# Substitutions in a minibinder against a BRCT domain-containing protein

The target was a BRCT domain-containing protein from Secundilactobacillus.

Target sequence: MSVDLKQCEVVFTGQLESMTRQQAMDLSQLCGAKPKSQVTKQTHFVIVGKVEKTFNEPLTTRKLNANVPVVTESEFLAWCGLVLTQRAHILDRNSTFKSYM

Starting minibinder: MPDLEKMSAKELLELMRRLLRELREAAKDPKDKEVIKAFSILFAAYEQAMKKNGKVSKEEIREIIRAMISLLRRLRRR

A model of the two together, with the target as the first chain:
Amino acid sequence: MSVDLKQCEVVFTGQLESMTRQQAMDLSQLCGAKPKSQVTKQTHFVIVGKVEKTFNEPLTTRKLNANVPVVTESEFLAWCGLVLTQRAHILDRNSTFKSYM
Amino acid sequence: MPDLEKMSAKELLELMRRLLRELREAAKDPKDKEVIKAFSILFAAYEQAMKKNGKVSKEEIREIIRAMISLLRRLRRR
């Protein structure tokens, strides 16, 4: 089941396997999400890396994560790929000689 | 277009790296540069996954490559 994070407030938790937290925040924003550094009551999704328990995570974040829907790192990457693919194809379609006009 | 279905994951990642260089050279305006930055981060993510696990979704990488080629073609026509 695919996820759509467009316009959603997202927070990255845990240790991401594929990238740094800052790269993940940058990528999510470039794809249309609203990354935040900490979970609040406005957070729509928490994006979790592969679990190696992190002892640096704030206690408040752990409490809020129990009530916020979770997205895996794999699902996040798939969403980013889909968004960029759609943007690339939309730009190509705006070429008038490739359309039905 | 290369025959993406016959390429290994490592070959697909090498192609993606080459396409990123070409996209950076062709891009002129900030909107295109933002998309290329996003592709760069995504490429780095797949490269790291390959290094750590030896496994990546070739299907996902092929779709990204097709998108990058489409964008590159358009950028070069300006």

Nothing was measured in a lab, so every structure and outcome here is a computed prediction.

## A45K

The bottom line on A45K was much poorer predicted binding than the parent, meaning the best design so far. In the binder's second helix, A45 had rested against S18 in a target loop. With lysine there, no reliable binding pose emerged. A long, charged side chain probably could not fit where a single methyl group had sat.

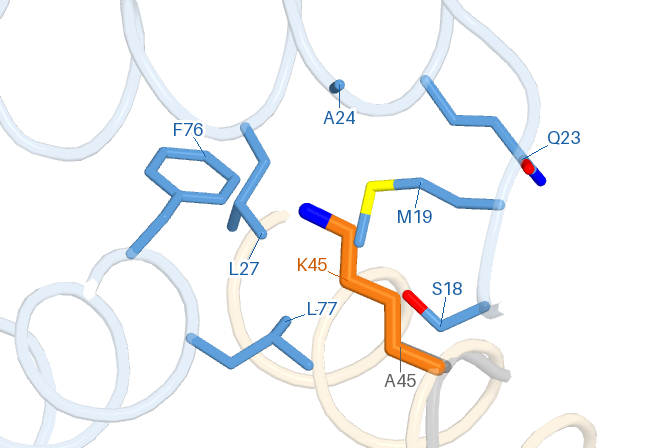
A45K laid onto the parent's pose, with the old side chain in gray, the new one in orange and target residues, including S18, M19, L27 and L77, in blue. In every panel, a dashed line is a polar contact in that particular model; a bond that most other predictions lack is treated as absent in the text.

## K37E, A38L and A67G

Compared with the parent, the predicted outcome for K37E, A38L and A67G was a large loss. Binder K37 had lain against target L30, A38 against L30 and L84, and A67, in the third helix, against T85. The variant could not be placed with confidence. Reversed charge at 37, crowding at 38 or a more flexible helix at 67 could each have contributed.

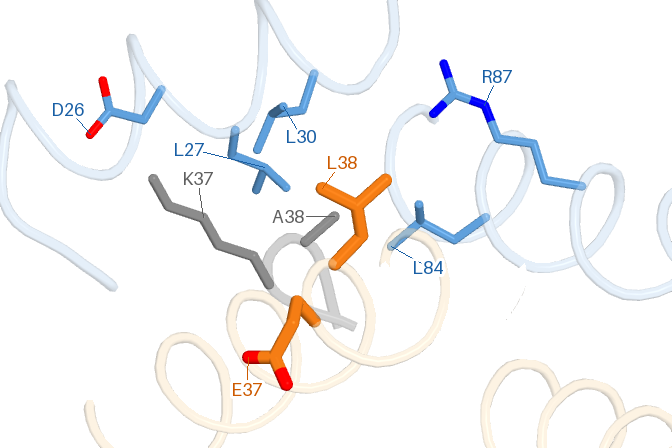
A38L and K37E, shown with target D26, L27, L30, L84 and R87.

## D32M, I41Y and N53K

Together, D32M, I41Y and N53K were expected to weaken binding. Tyrosine kept the isoleucine's contacts with target Q23 and L27, while positions 32 and 53 had little contact before or after. Elsewhere, binder K37 left target L30, A45 left S18, and K52 lost its hydrogen bond to the E17 backbone. The larger ring may have nudged the second helix away, though its effect was not isolated.

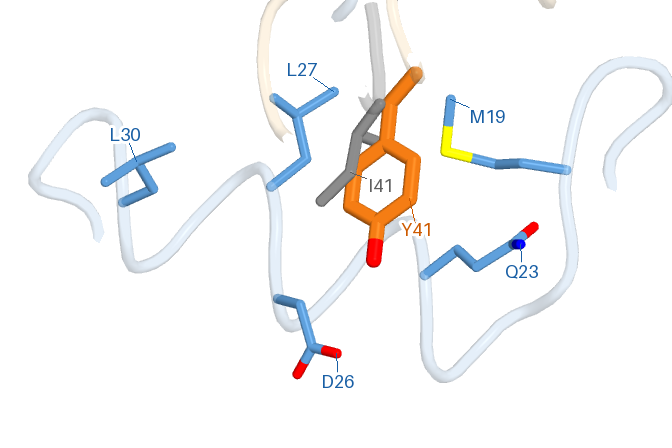
I41Y beside target M19, Q23, D26, L27 and L30.

## K33Q, E34I and A45D

For K33Q, E34I and A45D, the bottom line was far poorer predicted binding. Binder K33 had made no consistent contact and E34 had only grazed target L30, whereas A45 had sat against S18. The variant had no dependable pose. Given the lysine result, a charge at 45 was the likeliest culprit, but the other substitutions could not be excluded.

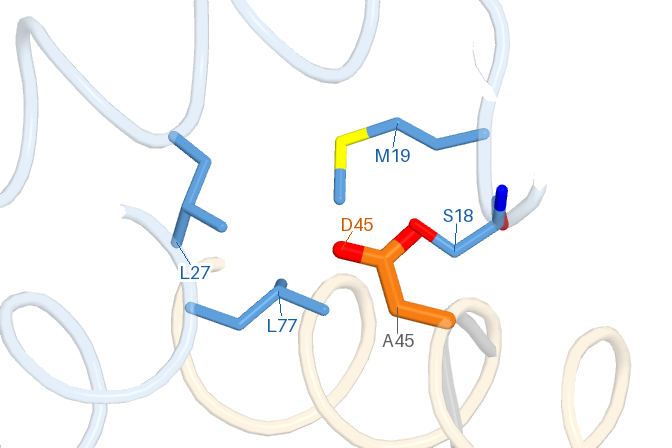
A45D laid onto the parent's pose, near target S18, M19, L27 and L77.

## Y46F, A67M and R73H

Against the parent, Y46F, A67M and R73H came out as a large predicted loss. Binder Y46 had just brushed target L77, A67 had packed against T85, and R73 had lacked a regular partner. No convincing complex formed in the model. Both replacements of A67 had now appeared in much weaker variants, hinting that alanine suited the spot, although neither was tested alone.

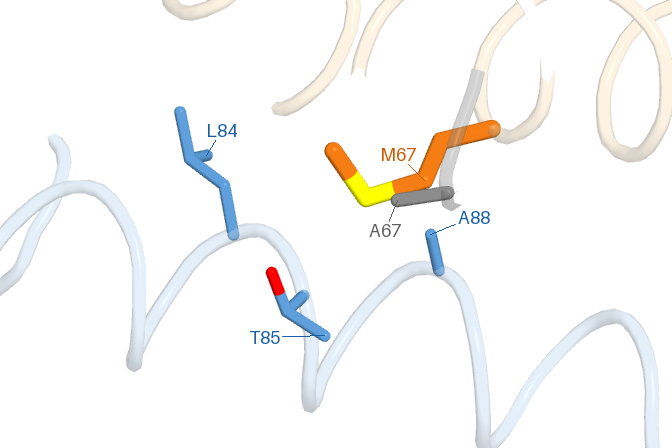
A67M with target L84, T85 and A88.

## E34K

E34K was expected to leave binding about as it was. Where the binder's glutamate had skimmed target L30, lysine packed against it, and binder I41 also reached target M19. Lysine's hydrocarbon stem can lie along a leucine, but the indifference to a charge reversal suggested that this position was peripheral.

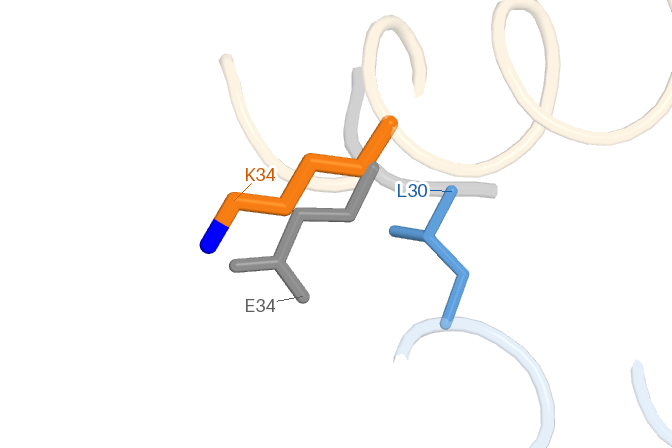
E34K next to target L30.

## R73E

The bottom line on R73E was essentially unaffected binding in the prediction. Neither arginine nor glutamate at this third-helix position held a lasting contact with the target, so in this parent the swap apparently had little to disrupt.

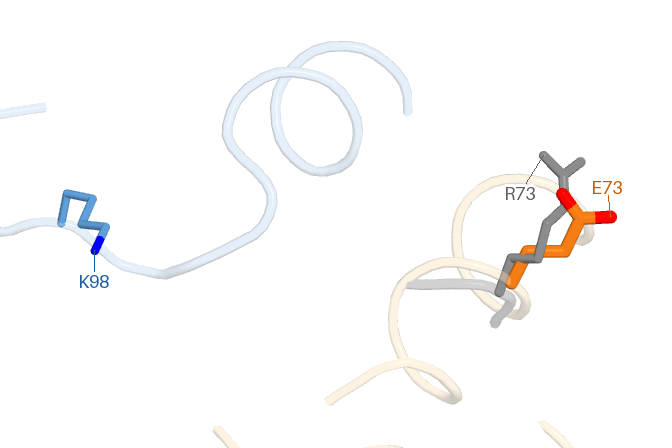
R73E, shown with target K98.

## A38D

The computed outcome for A38D, relative to the parent, was a heavy loss. Binder A38 had nestled against target L30 and L84, and the aspartate variant gave no trustworthy pose. Burying a carboxylate between leucines strips away its water without supplying a polar partner, which probably explained the result.

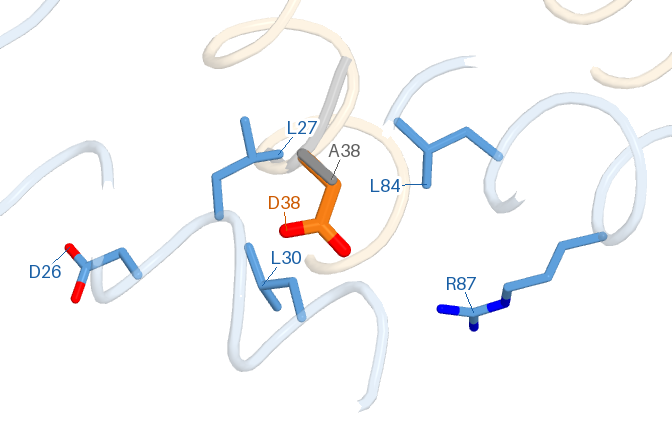
A38D laid onto the parent's pose, among target D26, L27, L30, L84 and R87.

## I41F

I41F was expected to weaken binding sharply. The binder's isoleucine had fitted against target Q23 and L27, but with phenylalanine the binder's placement became uncertain. Both side chains are hydrophobic, so shape was the likelier problem. The earlier tyrosine variant also pointed to a poor fit for rings, though the contacts did not explain its milder loss.

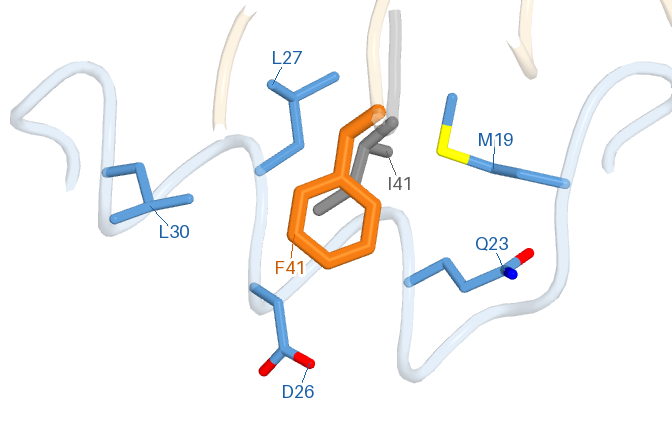
I41F beside target M19, Q23, D26, L27 and L30.

## E34L

For E34L, the bottom line was little change in predicted binding. Leucine turned the glutamate's glancing contact with target L30 into proper packing, as lysine had. Acidic, basic and hydrophobic residues had now fared alike at binder position 34, suggesting that extra contact there was worth little.

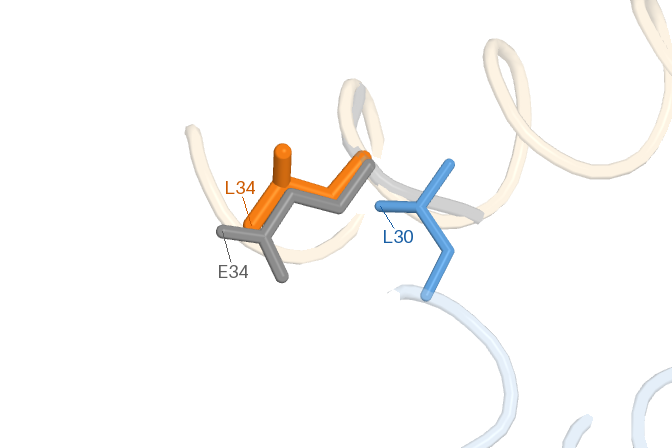
E34L next to target L30.

## V35F, A45G and Q48N

With the parent as the point of comparison, V35F, A45G and Q48N gave a large predicted gain, and this variant became the new parent. Binder V35 had scarcely reached target R87, whereas F35 spread across L84, R87, A88 and L91. G45 only brushed target S18, M19 and L77. N48 kept the glutamine's packing against S18 and added a hydrogen bond to its backbone.

Binder I41 also gained target M19, and L42 gained L77 and G81. Removing the methyl at 45 and shortening the side chain at 48 may have let the helix settle closer, but no single substitution could be credited.

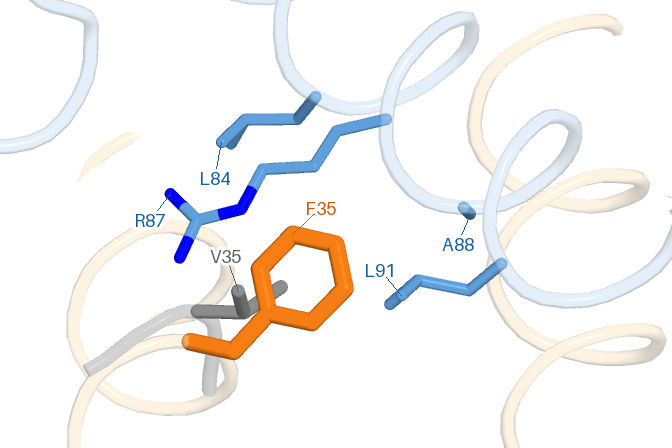
V35F with target L84, R87, A88 and L91.

## F39N, I41M and R77E

F39N, I41M and R77E were expected to weaken binding greatly. Binder N39 still met target L84, but offered a polar amide in place of a hydrophobic ring. M41 kept target Q23 and L27 while trading M19 for D26, and binder L42 lost G81.

In the parent, binder R77 had formed a salt bridge with target D92, which the like-charged glutamate could not keep. Binder R74 picked up a bridge to D92, evidently without making up for the combined changes.

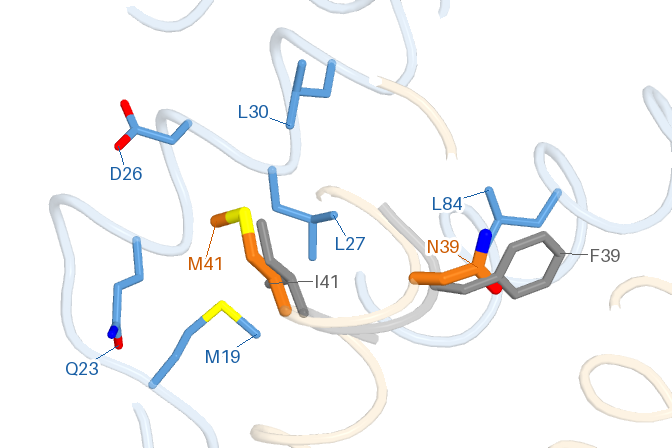
I41M and F39N with target M19, Q23, D26, L27, L30 and L84.

## R74Y

The bottom line on R74Y was improved predicted binding, and it was carried forward. Binder R74 had packed against target L91 and hydrogen-bonded to its backbone. Tyrosine gave up that bond but lay against both L91 and S95.

Nearby, binder S70 gained packing and a hydrogen bond with target H89, and R73 formed a salt bridge with D92, although L42 lost L77 and G81. The flat ring probably helped seat the third helix against this part of the target.

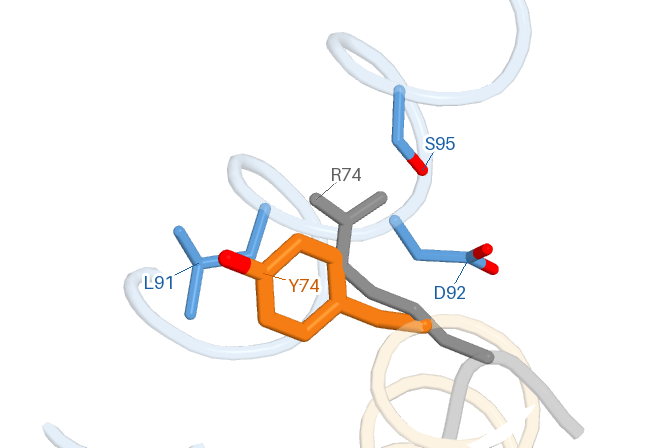
R74Y with target L91, D92 and S95.

## A49I

Relative to the new parent, the predicted outcome for A49I was a gain, so it too was kept. Alanine had made no persistent contact from this second-helix position, while isoleucine reached target S18. Binder N53 gained a hydrogen bond to target E17 and S70 packed against A88, though K37 lost a salt bridge with D26. The larger side chain seemed to fill spare room beside the target's loop.

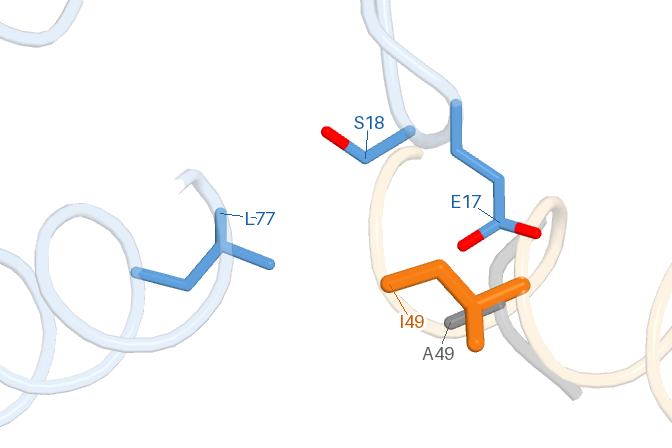
A49I near target E17, S18 and L77.

## F35K

F35K was expected to leave binding roughly as it was, and the parent kept its phenylalanine. The ring had covered target L84, R87, A88 and L91, of which lysine retained only L91. The contacts did not explain why this cost so little. The result suggested that the ring was dispensable by this stage, and that G45 and N48 may have mattered more in the earlier gain.

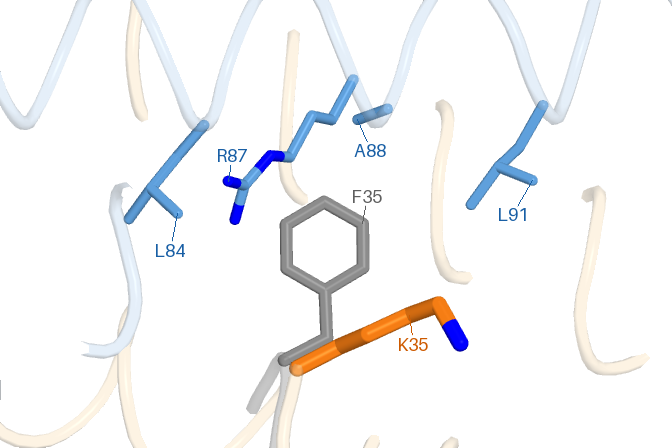
F35K with target L84, R87, A88 and L91.

## G45P, E60R and Y74L

For G45P, E60R and Y74L, the bottom line was much poorer predicted binding. Proline pressed against target S18, M19 and L77, where glycine had made only light contact at most. Binder position 60 stayed marginal near target A78, and L74 kept the tyrosine's partners, L91 and S95.

Along the second helix, binder K37 lost target L30, I41 lost M19, and N53 lost its hydrogen bond to E17. Proline lacks the backbone NH that a helix needs, so distortion there was plausible, though losing the ring at 74 may also have hurt.

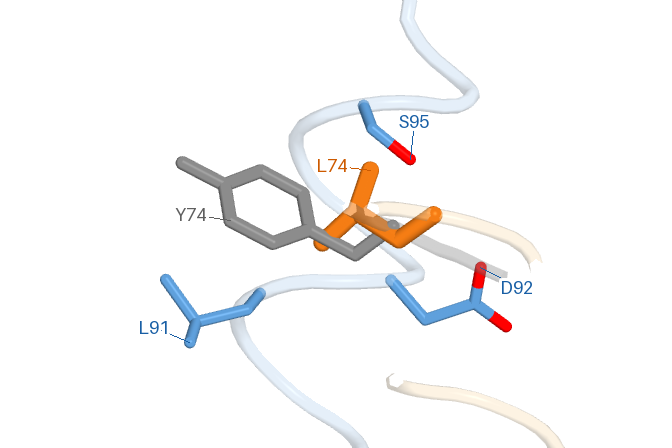
Y74L with target L91, D92 and S95.

## Y74F

The computed outcome for Y74F against the parent was a wash, so tyrosine stayed. The binder's phenylalanine packed against target L91 and S95 just as tyrosine had, suggesting that the ring did the useful work and the hydroxyl added little.

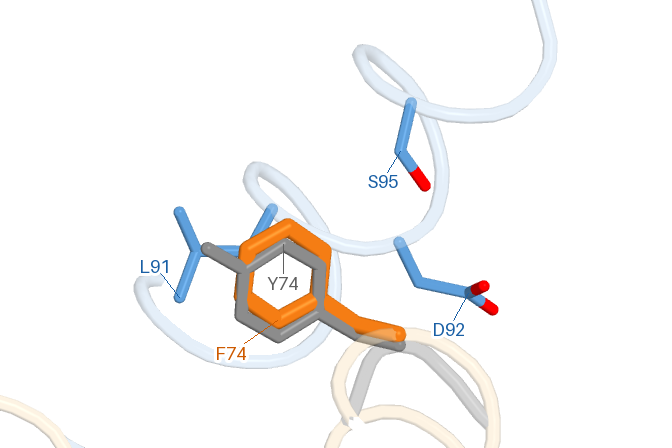
Y74F with target L91, D92 and S95.

## The final design

The best design carried V35F, A45G, Q48N, A49I and R74Y. It had a confidently modelled interface and was predicted to bind far better than the start.

Final sequence: MPDLEKMSAKELLELMRRLLRELREAAKDPKDKEFIKAFSILFAGYENIMKKNGKVSKEEIREIIRAMISLLRYLRRR

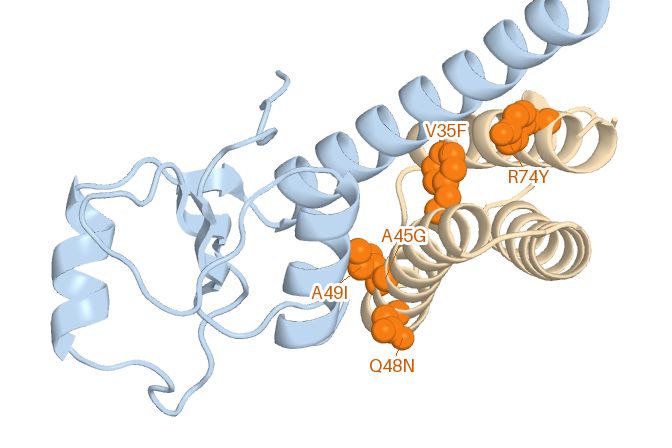
The whole final complex, with the target in pale blue, the binder in pale orange and side chains that differ from the start as orange spheres.

## What this target wants from a binder

The predictions favored a snug hydrophobic face on the binder's second helix: A38 against target L30 and L84, I41 against M19, Q23 and L27, F39 against L84, and L42 against C80. They disfavored aspartate at 38 and an aromatic ring at 41.

Beside the target's E17 and S18 loop, the favored arrangement was a tiny residue at binder position 45, isoleucine at 49, and hydrogen bonds from N48, K52 and N53. Lysine at 45 was strongly disfavored. Aspartate and proline also looked best avoided there, though both were tried only in combinations.

On the third helix, the predictions favored tyrosine or phenylalanine at 74, against target L91 and S95. The best design also kept A67 against target T85, hydrogen-bonded S70 to H89, and paired R73 and R77 with D92. Evidence for these was less direct, and R73 had been replaceable before its salt bridge formed. Binder positions 34 and 35 tolerated quite different side chains, so extra packing there appeared to matter less than a close fit at 38, 41 and 45.